# Antibody side chains at a charged helical surface

This site poses a problem of mixed chemistry: two helical stretches and their connecting loop place a small nonpolar patch among acidic and basic side chains. A binder has to cover the patch while compensating any charged group it removes from water. The target is a thiamin transporter membrane protein from Gammaproteobacteria, possibly a single domain of it.

Target sequence: MKLYRALCLVAALLGSAVWTQTAQAAEDPALDSATASAVVEQTVNLNQATSAELQLLKGVGPKTAEAIIAWREQEGPFQDVEQLLAIKGIGEKTLQAIRDRLTL

Starting antibody Fv: VH: EVQLVQSGAEVKKPGSSVKVSCKASGGTSKSYSISWVRQAPGQGLEWMGVIIPFLDTINYAQKFQGRVTITADESTSTAYMELSSLRSEDTAVYYCARRDYSYGAEKRAYWGQGTLVTVSS VL: NFMLTQPHSVSESPGKTVTISCTRSSGSIDDEFVQWYQQRPGSAPTTVIYEDSKRPSGVPDRFSGSIDSSSNSASLTISGLKTEDEADYYCQSYDYGPTVQVFGGGTKLTVL

The two are predicted to dock like this:
């Protein structure tokens, strides 16, 4: 029955796809760039990030993200990540936890 | 090593003002705070306010709002605290405390030696 | 606004271990770093613990700080007590970042 052969093909594809994609991702220059981009995408640019992107940071909710954006619109671009301490809701403990994920 | 040297003891009359200075030496960071803390005789530490120049922030404890003014002169590495409308209960030792926020810094507070302000008629 | 509550006094014998508690009344003790200051009679305070558990250079390793989230408290522990440890001890934390500080009422440590 051709229908059930397609399901078996999907199962074999699923096993091969997982290993093939992992191997191709590791060896493929485009996938190496995608892996490098994924690491870069986990970082957050304080001066260009949207509210949604800022909220990917642990301890940064909607109000804090809005405060960060408001601050940079009023005061100009962040020149130093320690300036986040001016934002209500961001103390030294939060800054220490997220510092390595921040770029300017 | 950061060292904080405060101005000398003062005797003031009720209704007057006092301005205490706090000069830092050995600190090279521009990312710092200066807090002011007082201690009445036999009492605990009472926070008065803070200045954080690199954040353009000055904040006062509600109890002192309207009577306290904190300033800093970065060219002389000196902070000031002025307390107005003095009363006898303002008799205390006044301390300054400095923290450095620079990346990699030891973020402990350094304390001045204290300045006794006595308010008596 | 929250309060930090410390016992008024504690005492212990030389060579023993003492723990001084610092309980936060509302919100979480985990929200902001806790500092501990030592004040000997007639002297300015000095920092013995910052950032919950770090010791400044020159502070003996018998001083340690810890956080207990379940009791909403910080603790200063001094092992191998010496007579020079007799002092007042204050915890301090922040309310919504570095712009508001809260001090505990202080604990007098007597070494008998």
């Amino acid at each position: 029955m051709k229908l059930y052969r397609a399901l078996c093909l999907v199962a074999a594809l699923l096993g091969s796809a997982v290993w093939t994609q992992t191997a191709q991702a590791a060896e493929d220059p485009a996938l190496d760039s995608a892996t490098a981009s994924a690491v870069v995408e986990q970082t957050v640019n304080l001066n260009q990030a949207t509210s949604a992107e800022l909220q990917l940071l642990k301890g940064v909710g909607p109000k804090t993200a809005e405060a960060i954006i408001a601050w940079r619109e009023q005061e100009g671009p962040f020149q130093d990540v320690e300036q986040l301490l001016a934002i209500k809701g961001i103390g030294e403990k939060t800054l220490q936890a997220i510092r390595d994920r921040l770029t300017l | 090593e950061v060292q904080l040297v405060q101005s000398g003891a003062e005797v003031k009359k009720p209704g007057s003002s006092v301005k205490v200075s706090c000069k830092a030496s050995g600190g090279t960071s521009k990312s710092y705070s200066i807090s002011w803390v007082r201690q009445a005789p036999g009492q605990g530490l009472e926070w008065m306010g803070v200045i954080i120049p690199f954040l353009d922030t000055i904040n006062y404890a509600q109890k002192f709002q309207g009577r306290v003014t904190i300033t800093a002169d970065e060219s002389t590495s000196t902070a000031y605290m002025e307390l107005s409308s003095l009363r006898s209960e303002d008799t205390a030792v006044y301390y300054c405390a400095r923290r450095d926020y620079s990346y990699g810094a030891e973020k402990r507070a350094y304390w001045g030696q204290g300045t006794l302000v006595t308010v008596s008629s | 606004n929250f309060m930090l509550t410390q016992p008024h006094s504690v005492s212990e014998s030389p060579g023993k271990t003492v723990t001084i508690s610092c309980t936060r009344s509302s919100g979480s003790i985990d929200d902001e770093f806790v500092q501990w200051y030592q004040q000997r009679p007639g002297s300015a305070p000095t920092t013995v613990i910052y950032e919950d558990s770090k010791r400044p250079s020159g502070v003996p390793d018998r001083f340690s700080g810890s956080i207990d989230s379940s009791s909403n408290s910080a603790s200063l522990t001094i092992s191998g007590l010496k007579t020079e440890d007799e002092a007042d001890y204050y915890c301090q934390s922040y309310d919504y970042g570095p712009t508001v500080q809260v001090f505990g009422g202080g604990t007098k440590l007597t070494v008998l």

All structures here are predicted, and the binding outcomes are computed from them rather than measured.

H: and L: mark the antibody's heavy and light chains, and unprefixed residues belong to the target. Numbering is sequential along each chain. Each variant is compared with the parent sequence, the best design up to that point.

## CDR-H2 and the light-chain loops

What does H:p.Leu55Thr + L:p.Phe33Gln, in CDR-H2 and CDR-L1, do to binding?

Result: Predicted binding is much weaker. In the parent sequence, H:Leu55 rests against Gln83, Leu85 and Ala86, while L:Phe33 lies across Glu92, Lys93 and Gln96. The variant cannot be placed reliably, so its contacts are unknown. Lost nonpolar surface is a plausible cause, though neither replacement is isolated.

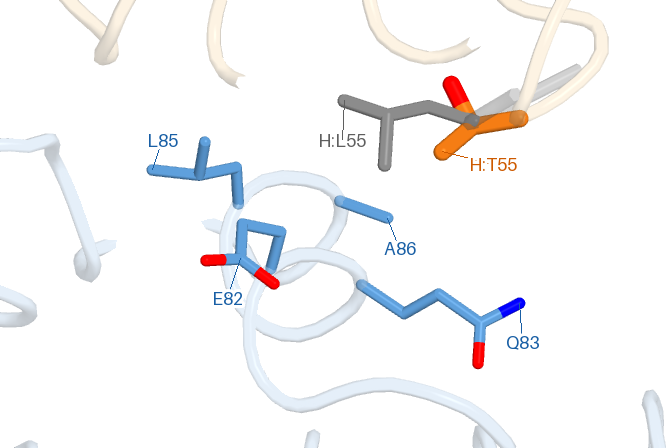
H:p.Leu55Thr overlaid on the parent pose, with the old side chain gray, the new one orange, and target Glu82, Gln83, Leu85 and Ala86 blue. In every panel, a dashed line is a polar contact in that particular model; a bond that most other predictions lack is treated as absent in the text.

How does L:p.Phe33Gln + L:p.Lys54Asn + L:p.Tyr94Arg, spanning all three light-chain loops, fare?

Result: Computed binding goes down sharply, again without a dependable model of the complex. In the parent sequence, L:Lys54 only grazes Gln96, as L:Tyr94 does Glu92. That makes the more engaged L:Phe33 ring the leading suspect, although the other replacements may contribute.

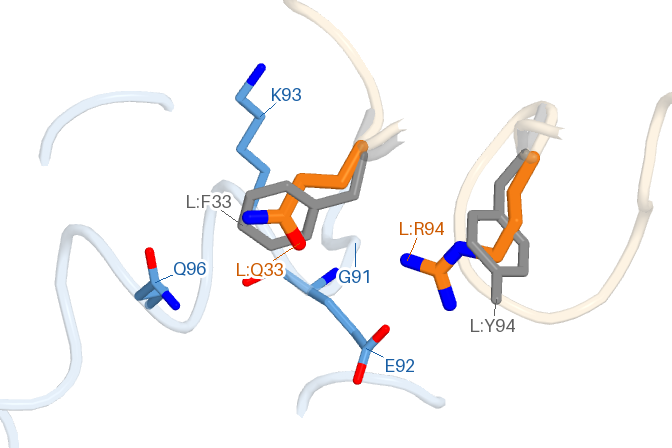
L:p.Phe33Gln + L:p.Tyr94Arg overlaid on the parent pose, with target Gly91, Glu92, Lys93 and Gln96.

What follows from L:p.Asp52Glu in CDR-L2?

Result: Predicted binding is essentially unchanged, and the parent sequence stays. Both acids form a salt bridge with Lys93, whose flexible side chain probably accommodates the extra methylene.

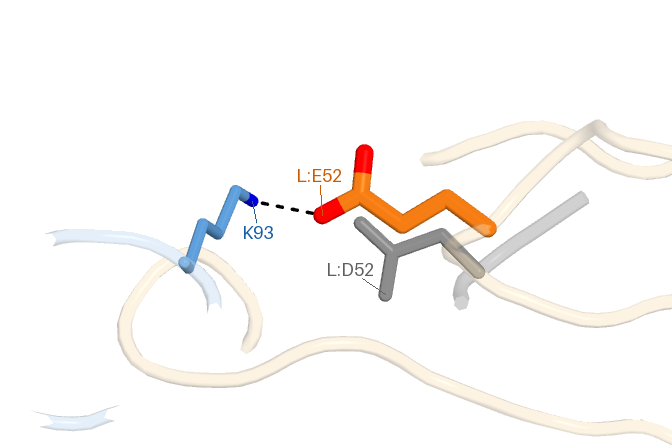
L:p.Asp52Glu beside target Lys93.

What is the effect of L:p.Phe33Tyr in CDR-L1?

Result: Computed binding holds level, so phenylalanine remains. Tyrosine preserves the packing against Glu92 and Lys93 and makes a hydrogen bond to Gln96. The ring seems to be what counts, and the new bond may only repay the cost of taking a hydroxyl out of water.

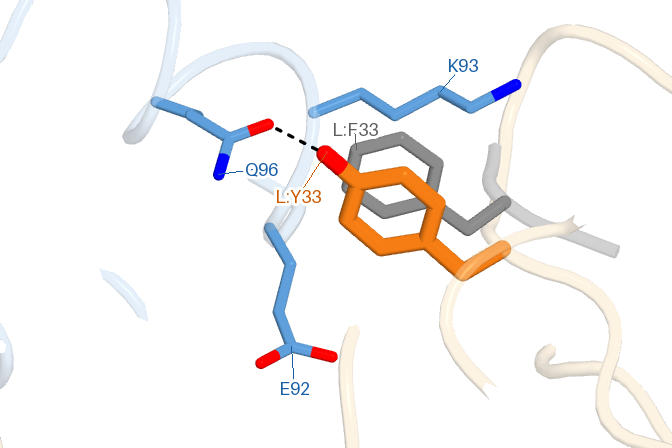
L:p.Phe33Tyr with target Glu92, Lys93 and Gln96.

How does the light-chain combination L:p.Phe33Glu + L:p.Asp52Val + L:p.Pro98Phe compare?

Result: It is predicted to bind far worse, and no trustworthy bound arrangement emerges. Three contacts are at stake: the L:Phe33 packing, the L:Asp52 salt bridge with Lys93, and the fit of CDR-L3's L:Pro98 against Leu85. Valine cannot pair with a charge, and the new glutamate might repel Glu92, but their shares cannot be separated.

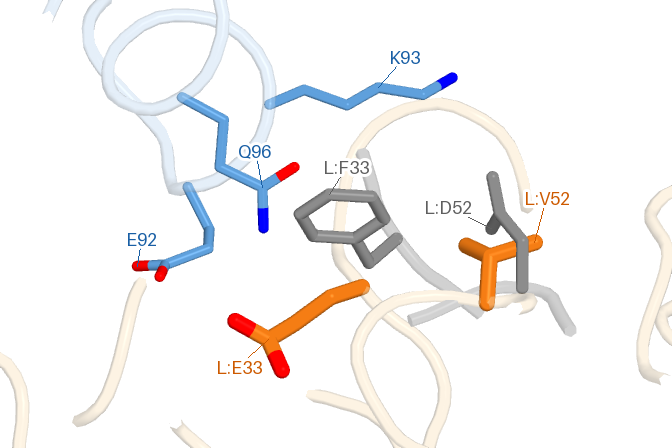
L:p.Phe33Glu + L:p.Asp52Val with target Glu92, Lys93 and Gln96.

## Around target Glu92 and the connecting loop

What happens with H:p.Tyr101His in CDR-H3?

Result: Predicted binding is stronger, and this variant becomes the parent sequence. Histidine keeps tyrosine's packing against Leu85 and Glu92 and adds a hydrogen bond to Glu92. That glutamate also changes its salt-bridge partner from H:Arg99 to H:Lys107. The smaller, polar ring may allow a better arrangement around the carboxylate.

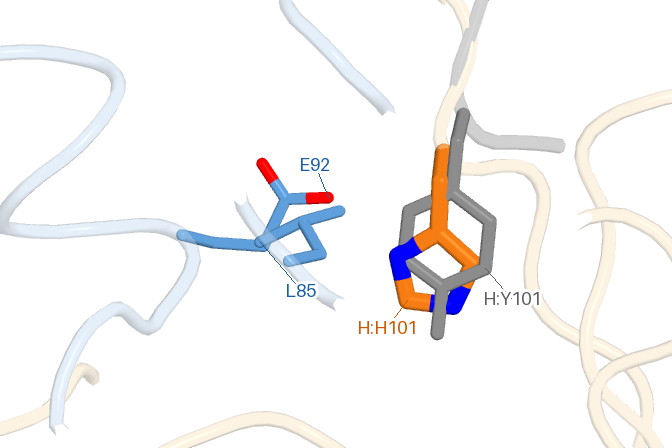
H:p.Tyr101His with target Leu85 and Glu92.

Where does H:p.Arg99Lys + L:p.Tyr96Gly, in CDR-H3 and CDR-L3, rank?

Result: It outperforms the parent sequence in silico, and both replacements carry forward. H:Arg99 has no stable contact by this stage, and lysine only brushes Glu92. Where L:Tyr96 leans on Gly89, glycine makes a hydrogen bond to it, backbone to backbone. Removing the ring may let the loops approach, though the gain belongs to the pair of replacements.

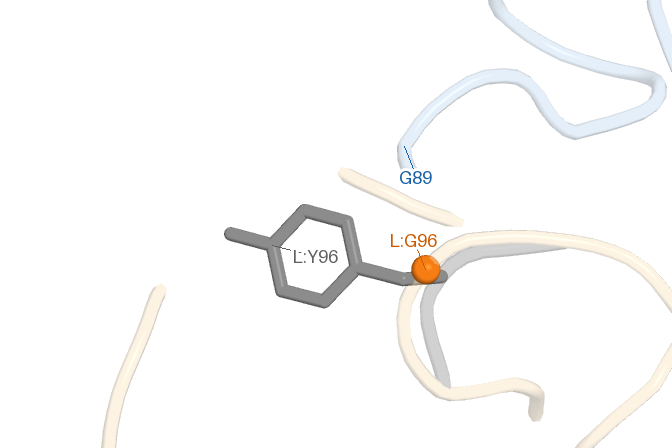
L:p.Tyr96Gly beside target Gly89.

What comes of L:p.Asp30Glu + L:p.Gly96Tyr + L:p.Gly97Thr, in CDR-L1 and CDR-L3?

Result: The combination is predicted to impair binding severely. L:Glu30 retains the backbone hydrogen bond to Lys93, but L:Tyr96 loses the bond to Gly89, and L:Thr97 gives up faint contacts with Ile90 and Gly91. H:Lys107 switches from Glu92 to Glu82, while H:Lys99 pairs with Glu92. Added bulk in CDR-L3 may shift how the antibody sits.

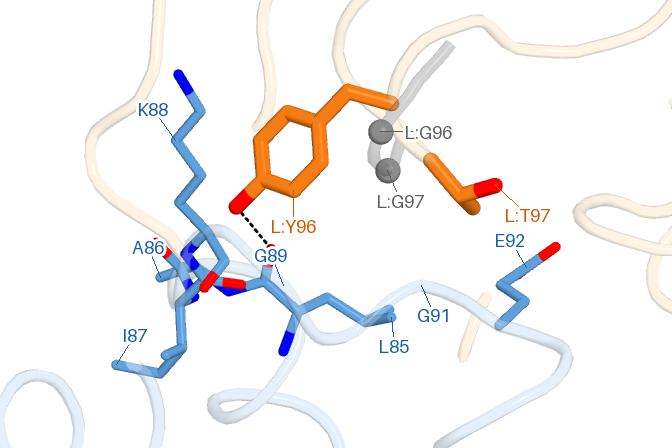
L:p.Gly96Tyr + L:p.Gly97Thr, with the parent overlaid on the new pose, near target Leu85 through Gly89, Gly91 and Glu92.

## The heavy-chain loops against the helices

How does binding respond to H:p.Leu55Asp + H:p.Tyr103Pro, in CDR-H2 and CDR-H3?

Result: Computed binding goes down steeply, and the variant's position on the target is uncertain. The parent sequence sets H:Leu55 against Leu85 and Ala86, and H:Tyr103 against target Arg99. Aspartate would bring charge to a nonpolar patch, and proline could distort CDR-H3. Either may be responsible.

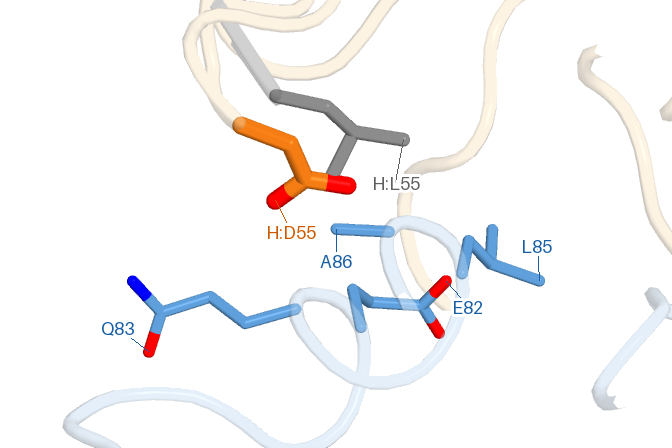
H:p.Leu55Asp with target Glu82, Gln83, Leu85 and Ala86.

What does H:p.Tyr103Lys do alone?

Result: Predicted binding is about the same, and tyrosine stays. Lysine still lies against target Arg99, despite bringing two positive charges close. Its long hydrocarbon stem apparently substitutes for the ring.

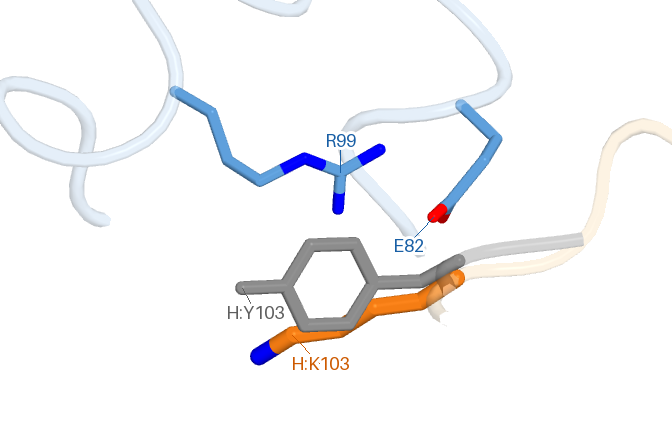
H:p.Tyr103Lys with target Glu82 and Arg99.

How does H:p.Thr57Ile + H:p.Asp100Ser + H:p.His101Tyr, in CDR-H2 and CDR-H3, perform?

Result: It is predicted to bind better and becomes the parent sequence. H:Ile57 reaches Ala86, where threonine makes no lasting contact, while neither H:Asp100 nor H:Ser100 steadily engages the target. H:Tyr101 covers Leu85 and Glu92 without histidine's hydrogen bond. Glu92 now pairs with H:Lys99 instead of H:Lys107 and sits near the like-charged L:Glu51.

Extra nonpolar packing is a plausible source of the gain, but it is not isolated. Since histidine outperforms tyrosine in silico in the earlier background, tyrosine's return need not be helpful in itself.

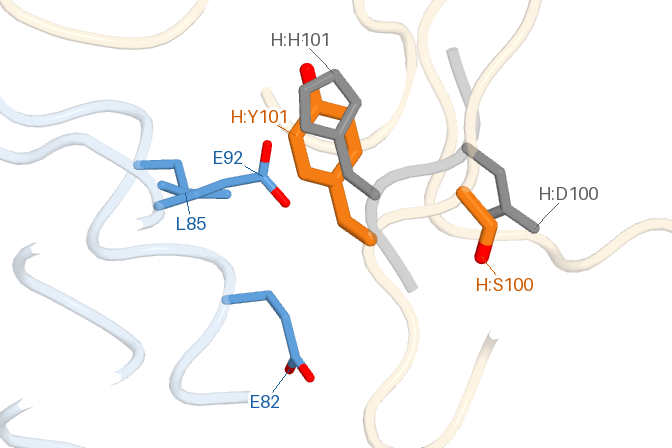
H:p.His101Tyr + H:p.Asp100Ser with target Glu82, Leu85 and Glu92.

## Target Leu85 and its surroundings

What is the outcome of L:p.Pro98Gly in CDR-L3?

Result: Predicted binding is weaker. Proline's contact with Leu85 disappears, as does the nearby backbone bond between L:Gly96 and Gly89. Proline probably supplies both a compact nonpolar surface and a restraint on the loop's shape.

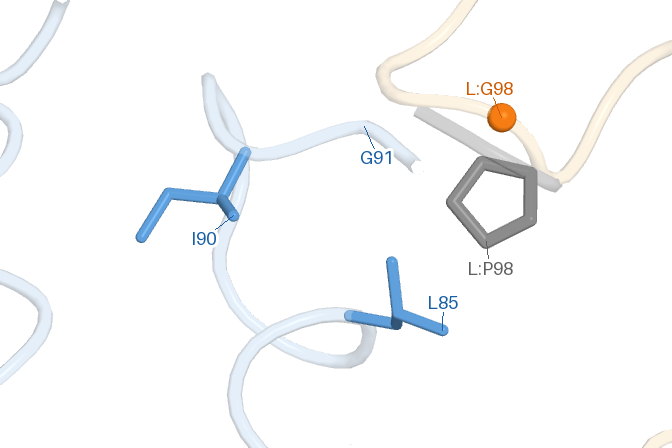
L:p.Pro98Gly with target Leu85, Ile90 and Gly91.

What about H:p.Phe54Tyr + H:p.Leu55Trp + L:p.Asp30Tyr, in CDR-H2 and CDR-L1?

Result: This variant underperforms in silico by a wide margin. H:Phe54 rests on Glu82, whereas tyrosine merely skims Gln79 and Asp80. H:Trp55 meets Glu82 and Gln83 but abandons leucine's contacts with Leu85 and Ala86, suggesting that it is too large for the patch. L:Tyr30 keeps the backbone bond to Lys93.

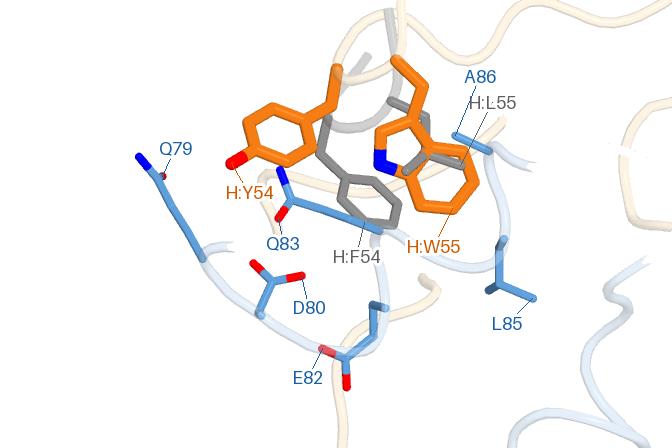
H:p.Leu55Trp + H:p.Phe54Tyr with target Gln79, Asp80, Glu82, Gln83, Leu85 and Ala86.

How does L:p.Asp30Gly + L:p.Pro98Phe, in CDR-L1 and CDR-L3, turn out?

Result: It is predicted to bind much worse. L:Gly30 preserves the backbone bond to Lys93, and L:Phe98 still touches Leu85. However, the backbone hydrogen bonds from H:Tyr103 to Glu82 and from L:Gly96 to Gly89 are lost. Phenylalanine's bulk or glycine's flexibility may disturb the wider fit.

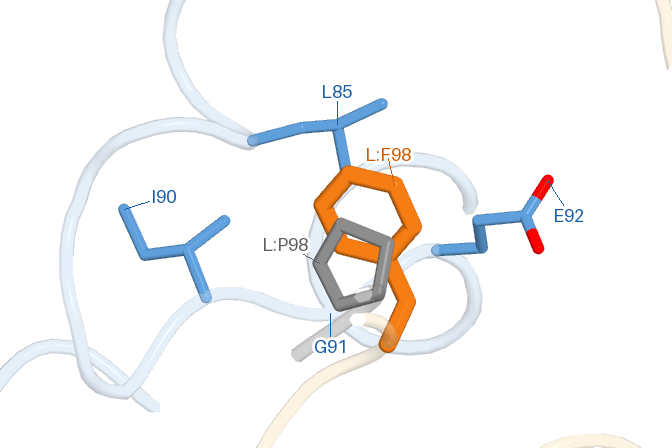
L:p.Pro98Phe with target Leu85, Ile90, Gly91 and Glu92.

What does H:p.Tyr103Lys + L:p.Gly96Glu, in CDR-H3 and CDR-L3, yield?

Result: Computed binding scarcely moves, and the parent sequence stays. H:Lys103 maintains tyrosine's backbone bond to Glu82 and its packing against target Arg99. L:Glu96 loses the Gly89 bond, while H:Phe54 gains contact with Gln83. The Gly89 bond therefore seems dispensable here, so its loss alone is unlikely to explain the earlier declines.

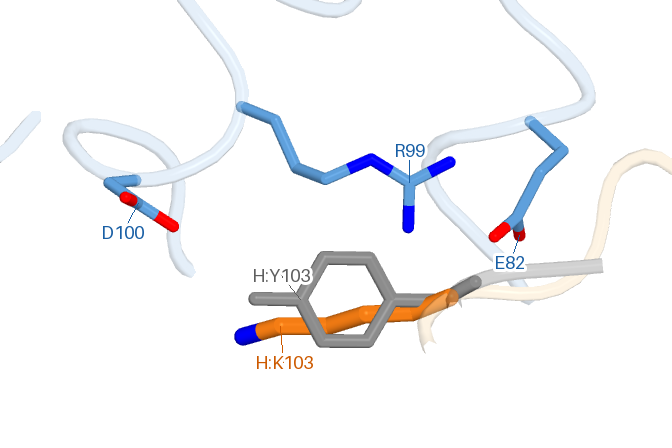
H:p.Tyr103Lys with target Glu82, Arg99 and Asp100.

## The whole interface

The best design in the series carries H:p.Thr57Ile + H:p.Arg99Lys + H:p.Asp100Ser + L:p.Tyr96Gly relative to the start. Its predicted binding is far stronger, and its interface is modelled with confidence.

Final sequence: VH: EVQLVQSGAEVKKPGSSVKVSCKASGGTSKSYSISWVRQAPGQGLEWMGVIIPFLDIINYAQKFQGRVTITADESTSTAYMELSSLRSEDTAVYYCARKSYSYGAEKRAYWGQGTLVTVSS VL: NFMLTQPHSVSESPGKTVTISCTRSSGSIDDEFVQWYQQRPGSAPTTVIYEDSKRPSGVPDRFSGSIDSSSNSASLTISGLKTEDEADYYCQSYDGGPTVQVFGGGTKLTVL

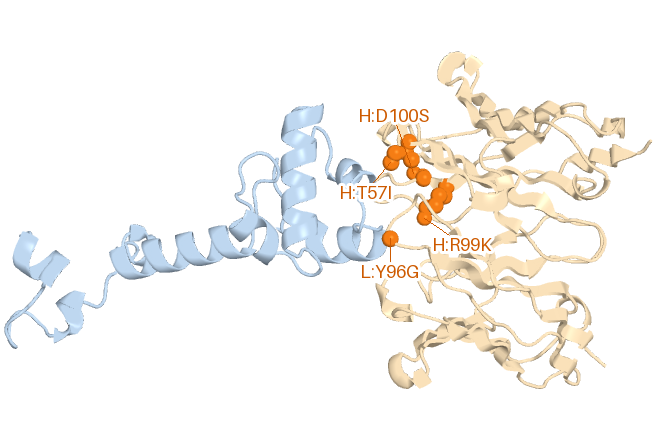
The final complex, with the target pale blue, the binder pale orange, and side chains that differ from the start as orange spheres.

At the Leu85 and Ala86 patch, the predictions favor moderately sized nonpolar side chains: H:Leu55, H:Ile57 and L:Pro98, flanked by H:Phe54 against Glu82. They also favor rings against Glu92, with phenylalanine or tyrosine at L:33 and tyrosine or histidine at H:101.

The favored designs give the target's charges partners, with a lysine for Glu92 and either acid at L:52 for Lys93. Glycines at L:96 and L:97 suit the connecting loop, although L:96 accepts glutamate in one combination. H:103 takes tyrosine or lysine alike.

The predictions disfavor glycine at L:98. On the less direct evidence of combined replacements, they also disfavor phenylalanine there, small polar residues or tryptophan at H:55, loss of the L:33 ring, proline at H:103, and added bulk at both L:96 and L:97. L:Asp30 is prudent to retain: its backbone bond survives replacement, but every variant that alters it, always alongside other changes, is predicted to bind far worse.